Side-chain replacements in a nanobody against UPF0235 protein CJD35_18490

The starting design was a 123-residue nanobody directed at the bacterial UPF0235 protein CJD35_18490. All structures and shifts in binding described here came from computation, not experiment.

Target sequence: MARPKVSCPPRADILALVDGAGRLPVRVTPNASADAITLATADGILHVRTTATPEGGKANEAVLKLLAAALGQPVSALELLRGSTGRNKIVRVI

Starting nanobody: EVQLVESGGRLVRTGGSLRLSCAASGFPVSGYNMGWFRQAPGKEREVVAAIWHSRGRTWHADFVKGRFTISRDNAKNTVYLQMNSLKPEDTAVYYCAAIAFLSIDGDIEVDYWGQGTQVTVSS

Structure prediction before any mutation:
Amino acid sequence: MARPKVSCPPRADILALVDGAGRLPVRVTPNASADAITLATADGILHVRTTATPEGGKANEAVLKLLAAALGQPVSALELLRGSTGRNKIVRVI
Amino acid sequence: EVQLVESGGRLVRTGGSLRLSCAASGFPVSGYNMGWFRQAPGKEREVVAAIWHSRGRTWHADFVKGRFTISRDNAKNTVYLQMNSLKPEDTAVYYCAAIAFLSIDGDIEVDYWGQGTQVTVSS
């Protein structure tokens, strides 16, 4: 029996990427076959895959929801600072 | 007030060595991604090396790999670039930077730039 699995690093490993200004660098792949969060060790960027489409800010909303769940925080604790239209984003973790 | 002040740039002969220093004030270098960039006359500024705040992981551009080493001293709030085996093509103004974002696909955002320090490598 196979079940879908959301790949997600430990919360502490995600938090280790947050800088002294509370900013988390993220690269987003929209229209993915499944939601997933992975660490990119080469450039210190958190990779987020989402099934959401990029149109109308849907990918941005989905990314914030995925990050909030991974961090155990409400979505309202997160803020998209940069990259509303690009795949490379900066998210404040309040 | 945030300030980044580079020092150590000078004229050296091919094959020589230099160490550049970047003294930071207004924030702890230990909490931020830091980097060295360079800009030669008529060229765009390019990233040379970076050091990530998390665990101090470093990255160096291929054109300097094995010759340049970025490091930091958190107690002195200072970032360094050790430059060995210098070549005439290394001649440039070198800038220290506090980096908001640097990805392997070349997307770069810098919070603060230093004033730069001139490195000149003679043949």

Residues are numbered sequentially along each chain, without an antibody numbering scheme. All three binding loops met the target. In CDR1, G31 and Y32 lay against the target loop carrying G20 and A21. CDR2 hydrogen-bonded to the target backbone at A16 to V18, T41 and D43. In CDR3, F101 rested on a patch that included target P25, I45 and I90, while the acidic D105, D107, E109 and D111 faced target arginines R23, R27 and R82. Each step altered the parent sequence, meaning the best design up to that point.

Step 1. The replacement H53->N changed a CDR2 histidine that hydrogen-bonded to the backbone of target L17 and V18 and leaned on L17 and D19. Predicted binding was sharply reduced. The variant could not be placed reliably on the target. Asparagine may have been too small to provide both the ring's packing and its hydrogen bonds.

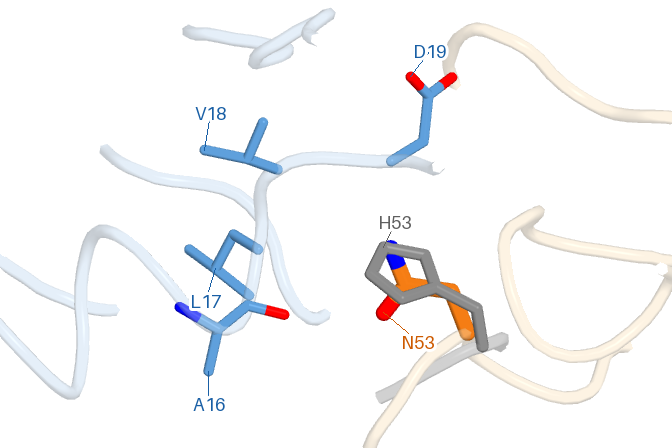
H53->N beside target A16, L17, V18 and D19, with the old side chain gray, the new one orange and target residues blue. Dashes in these pictures mark polar contacts in a single prediction; only those that persist from model to model count as bonds in the text.

Step 2. In CDR1, Y32->A put a methyl group in place of the ring lying against target G20 and A21. The variant was predicted to bind worse. Its position was uncertain, but alanine probably left this stretch of target loop uncovered.

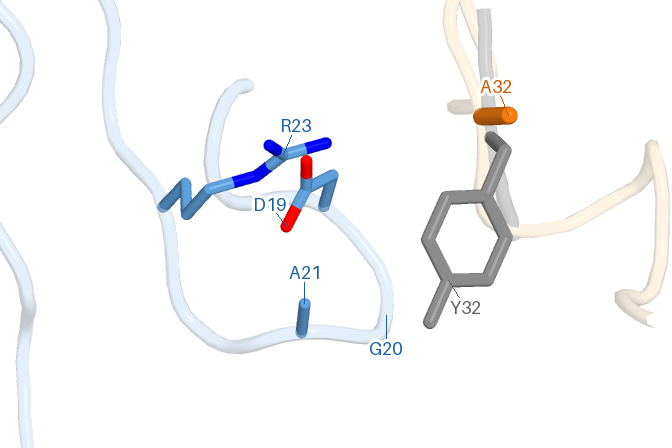
Y32->A near target D19, G20, A21 and R23.

Step 3. Y32->V exchanged the same tyrosine, over target G20 and A21, for a branched hydrophobic residue. It underperformed badly in silico. No dependable model of the complex emerged. Since valine is nonpolar but neither flat nor long, hydrophobicity alone seemed insufficient here.

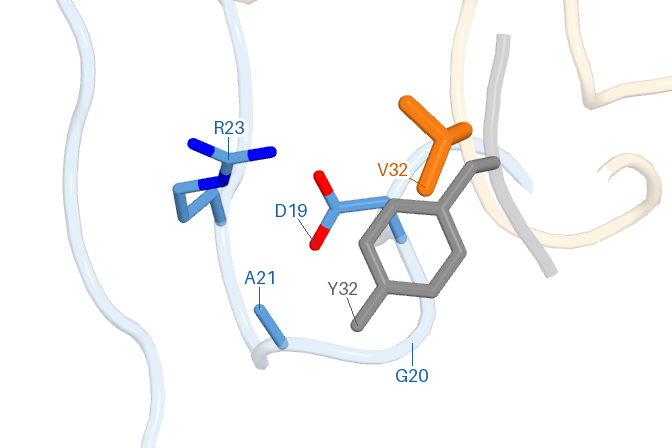
Y32->V with target D19, G20, A21 and R23.

Step 4. D105->Q replaced a CDR3 aspartate that lay against target R27, formed a salt bridge with it and hydrogen-bonded to target N88. Predicted binding was reduced. The new contacts could not be assigned with confidence, although a neutral amide would be expected to lose the charge attraction to the arginine.

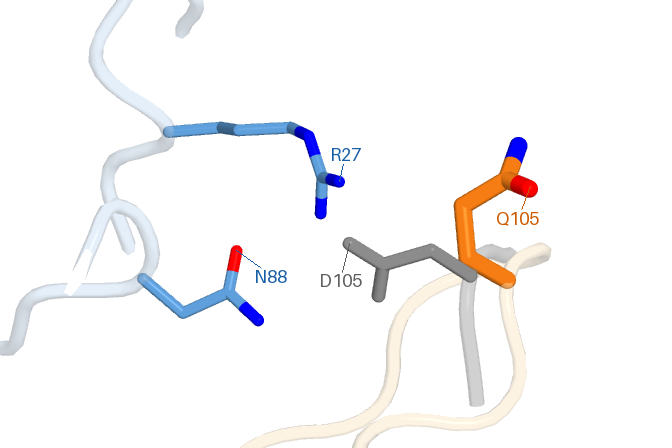
D105->Q beside target R27 and N88.

Step 5. W52->L altered a CDR2 tryptophan that touched target D43 and G44 and hydrogen-bonded to the D43 backbone. This variant outperformed the start in silico and became the parent sequence. Leucine retained only the packing against D43, and binder D105 stopped packing against target R27. These losses did not explain the gain, though a smaller side chain may have fitted more easily.

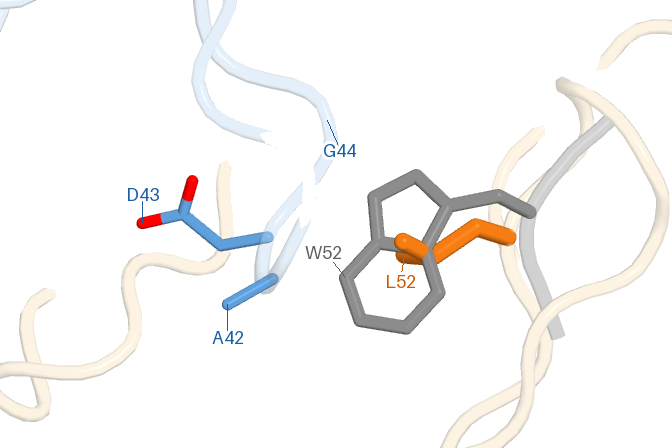
W52->L next to target A42, D43 and G44.

Step 6. D111->A removed the CDR3 carboxylate that paired with target R23. The result was predicted to bind far worse than the parent sequence. There was no trustworthy placement to inspect, but the size of the drop suggested that this salt bridge helped anchor the loop.

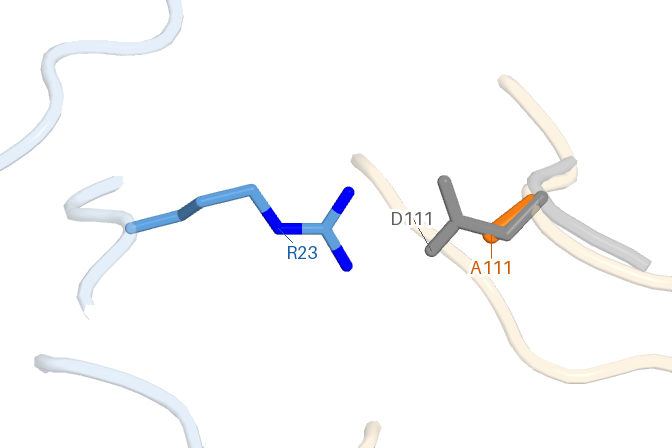
D111->A near target R23, with the variant overlaid on the earlier design's pose.

Step 7. D107->S shortened a CDR3 residue that, in the parent sequence, touched target N88 and hydrogen-bonded to it. Predicted binding fell steeply, and the arrangement of the complex was left in doubt. Serine can form hydrogen bonds, but it probably lacked the reach and negative charge suited to this arginine-rich surface.

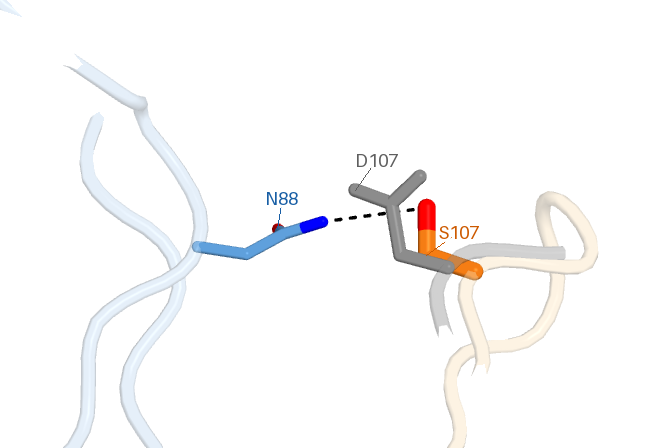
D107->S beside target N88.

Step 8. L102->F placed an aromatic ring in CDR3 where leucine only grazed target D43 and I45. Predicted binding improved, and F102 joined L52 in the parent sequence. The ring rested against target D43. Binder D107 gained a salt bridge to target R27 while giving up its packing on N88, and binder D111 gained one to target R82. The larger residue may have settled the loop in a position that better aligned its acids.

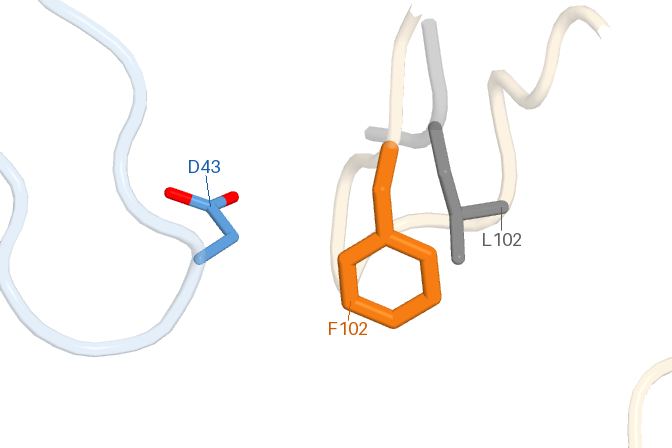
L102->F next to target D43.

Step 9. Y32->R replaced the CDR1 tyrosine, which now covered target D19, G20 and A21 and hydrogen-bonded to the A21 backbone. The variant underperformed by a wide margin in silico. The new arginine sat close to target R23, and binder H53 lost its packing against target V18. Repulsion between like charges probably added to the cost of losing the ring.

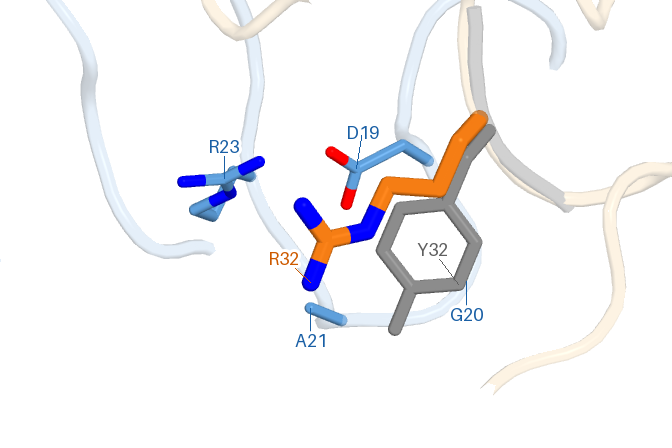
Y32->R among target D19, G20, A21 and R23.

Step 10. F101->Y added a hydroxyl to the CDR3 ring nestled against target P25, I45, N88 and I90. This design was predicted to bind worse. Tyrosine kept those contacts and added hydrogen bonds to target N88 and the V26 backbone, so the contacts alone did not account for the result. Stripping water from a hydroxyl to bury it in a largely nonpolar site may have cost more than the bonds returned.

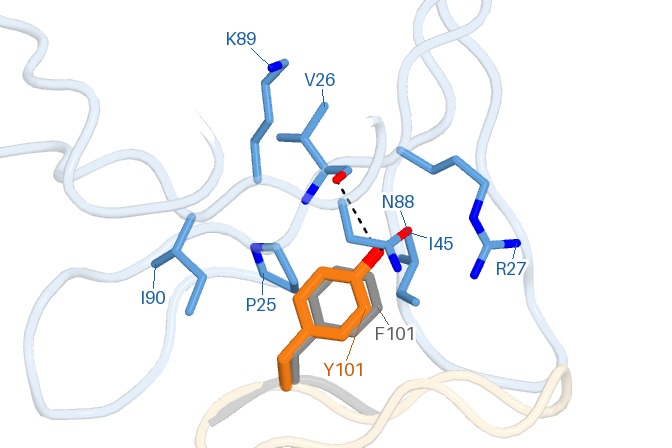
F101->Y with target P25, V26, I45, N88 and I90.

Step 11. F102->N swapped the CDR3 ring resting on target D43 for a small polar amide. Predicted binding was greatly reduced, and no reliable pose was obtained. The order of phenylalanine, then leucine, then asparagine suggested that nonpolar bulk mattered here, even beside an acidic target residue.

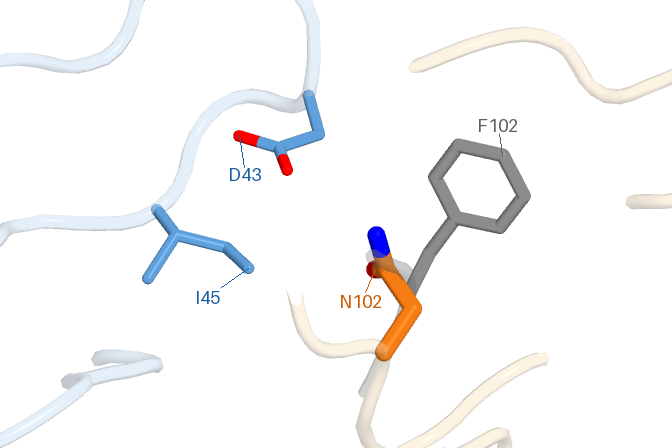
F102->N near target D43 and I45, with the variant overlaid on the earlier design's pose.

Step 12. D107->N kept the shape but removed the charge of the aspartate that paired with target R27 and hydrogen-bonded to target N88. It underperformed the parent sequence in silico. Asparagine made no salt bridge and only brushed N88, which pointed to the charge as part of what held this residue in place.

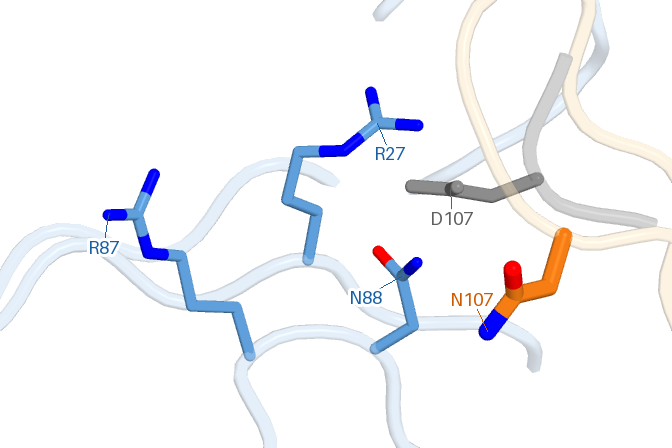
D107->N beside target R27, R87 and N88.

Step 13. D105->G deleted the other binder side chain paired with target R27. Weaker binding was predicted. Glycine made no lasting contact with the target, and binder D107 also lost its bridge to R27. The two aspartates appeared to work together, although added backbone flexibility could have contributed.

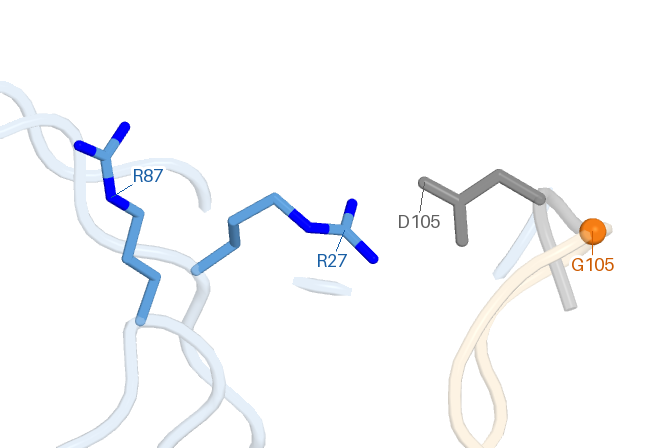
D105->G near target R27 and R87.

Step 14. D107->E preserved the charge but lengthened the CDR3 side chain that engaged target R27 and N88. The variant was predicted to bind worse. Glutamate touched N88 and hydrogen-bonded to it, but did not pair with R27. The extra methylene probably moved the carboxylate out of position, implying that length mattered as well as charge.

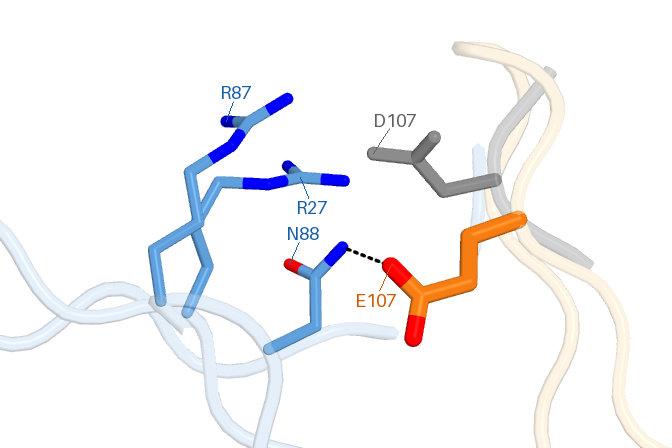
D107->E with target R27, R87 and N88.

Step 15. D105->N converted the aspartate bridging to target R27 into its neutral counterpart. Predicted binding declined. Asparagine found no steady partner, and R27 lost both its hydrogen bond with binder S103 and its salt bridge with binder D107. Together with the glutamine and glycine variants, this suggested that the charge at 105 supported a wider network.

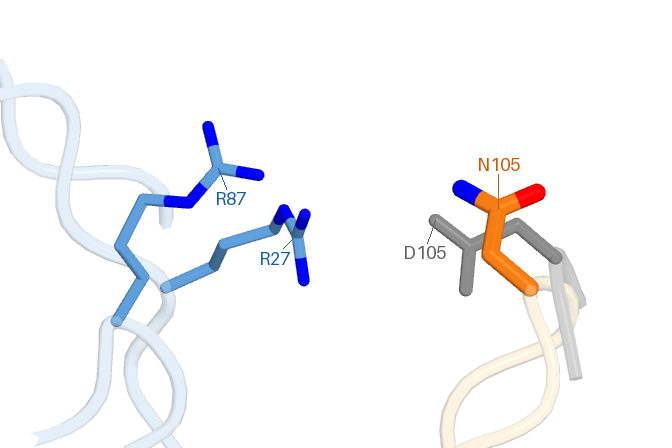
D105->N beside target R27 and R87.

Step 16. F101->D put a short acid in place of the ring contacting target P25, I45, N88 and I90. In silico it fell far behind the parent sequence. Its binding geometry remained uncertain, but a carboxylate would probably be poorly accommodated among proline and isoleucines, despite the arginines nearby.

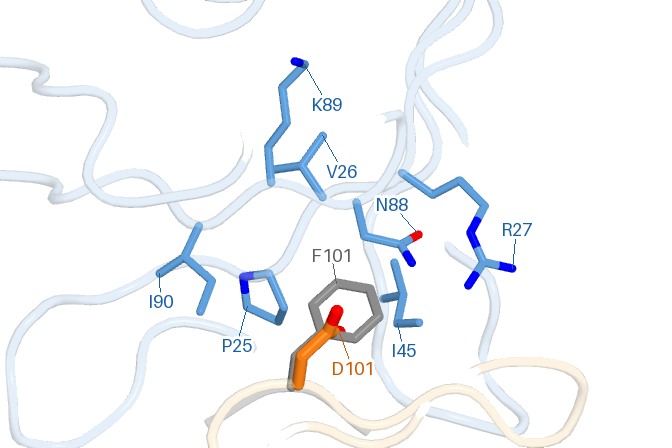
F101->D near target P25, I45, N88 and I90, with the variant overlaid on the earlier design's pose.

Step 17. G31->D added a side chain to a CDR1 residue whose backbone hydrogen-bonded to that of target G20. Predicted binding was essentially unchanged, and the parent sequence kept glycine. Aspartate preserved the bond and also pressed against G20, while binder D107 lost its bridge to target R27. A contact made through the backbone may have left some freedom in the choice of side chain.

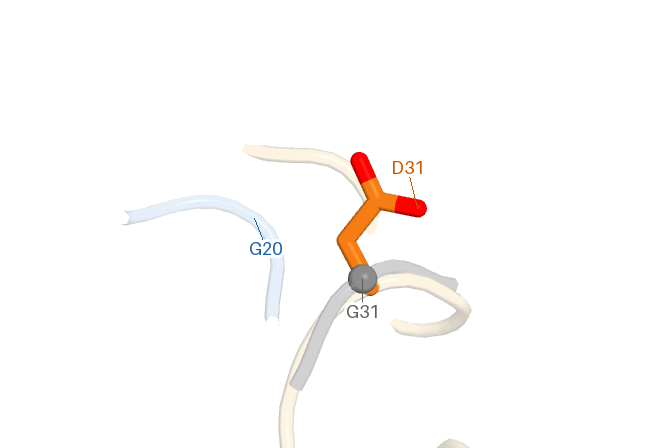
G31->D next to target G20.

Step 18. Y32->F removed the hydroxyl from the ring that covered target D19, G20 and A21 and hydrogen-bonded to the A21 backbone. The variant was predicted to bind better and became the parent sequence. Phenylalanine kept the packing without the hydrogen bond. The flat ring therefore seemed to be the useful feature, and the hydroxyl may not have repaid the cost of leaving water.

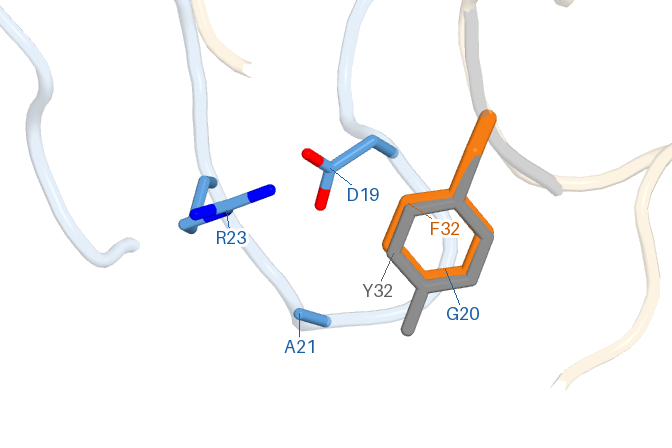
Y32->F beside target D19, G20, A21 and R23.

The top-ranked design of the series carried Y32->F/W52->L/L102->F. It was predicted to bind far better than the start, with moderate confidence in the modelled interface.

Final nanobody: EVQLVESGGRLVRTGGSLRLSCAASGFPVSGFNMGWFRQAPGKEREVVAAILHSRGRTWHADFVKGRFTISRDNAKNTVYLQMNSLKPEDTAVYYCAAIAFFSIDGDIEVDYWGQGTQVTVSS

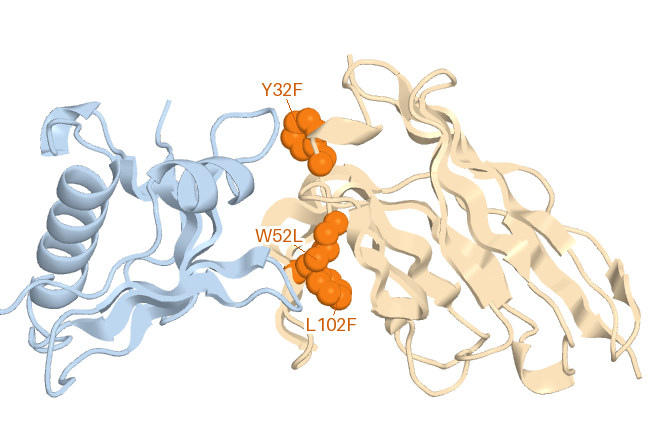
The whole final complex, with the target pale blue, the binder pale orange and side chains that differ from the start as orange spheres.

Overall, the predictions favored nonpolar aromatic rings at three binder positions: F32 over target D19 to A21, F101 against target P25, I45 and I90, and F102 on target D43. Leucine was preferred to tryptophan at binder position 52, and histidine to asparagine at 53, beside target L17 and D19. Position 31 tolerated either glycine or aspartate.

The predictions also favored an acidic CDR3 facing the target's arginines, with binder D105 and D107 sharing target R27, and binder D111 reaching target R23 and R82. Binder E109 paired with R82 too, but was never varied. They argued against neutralizing those aspartates, lengthening the one at 107, placing a positive charge near target R23, or trading the rings for small side chains. At 32 and 101 they disfavored even a ring hydroxyl, despite the hydrogen bonds that tyrosine offered.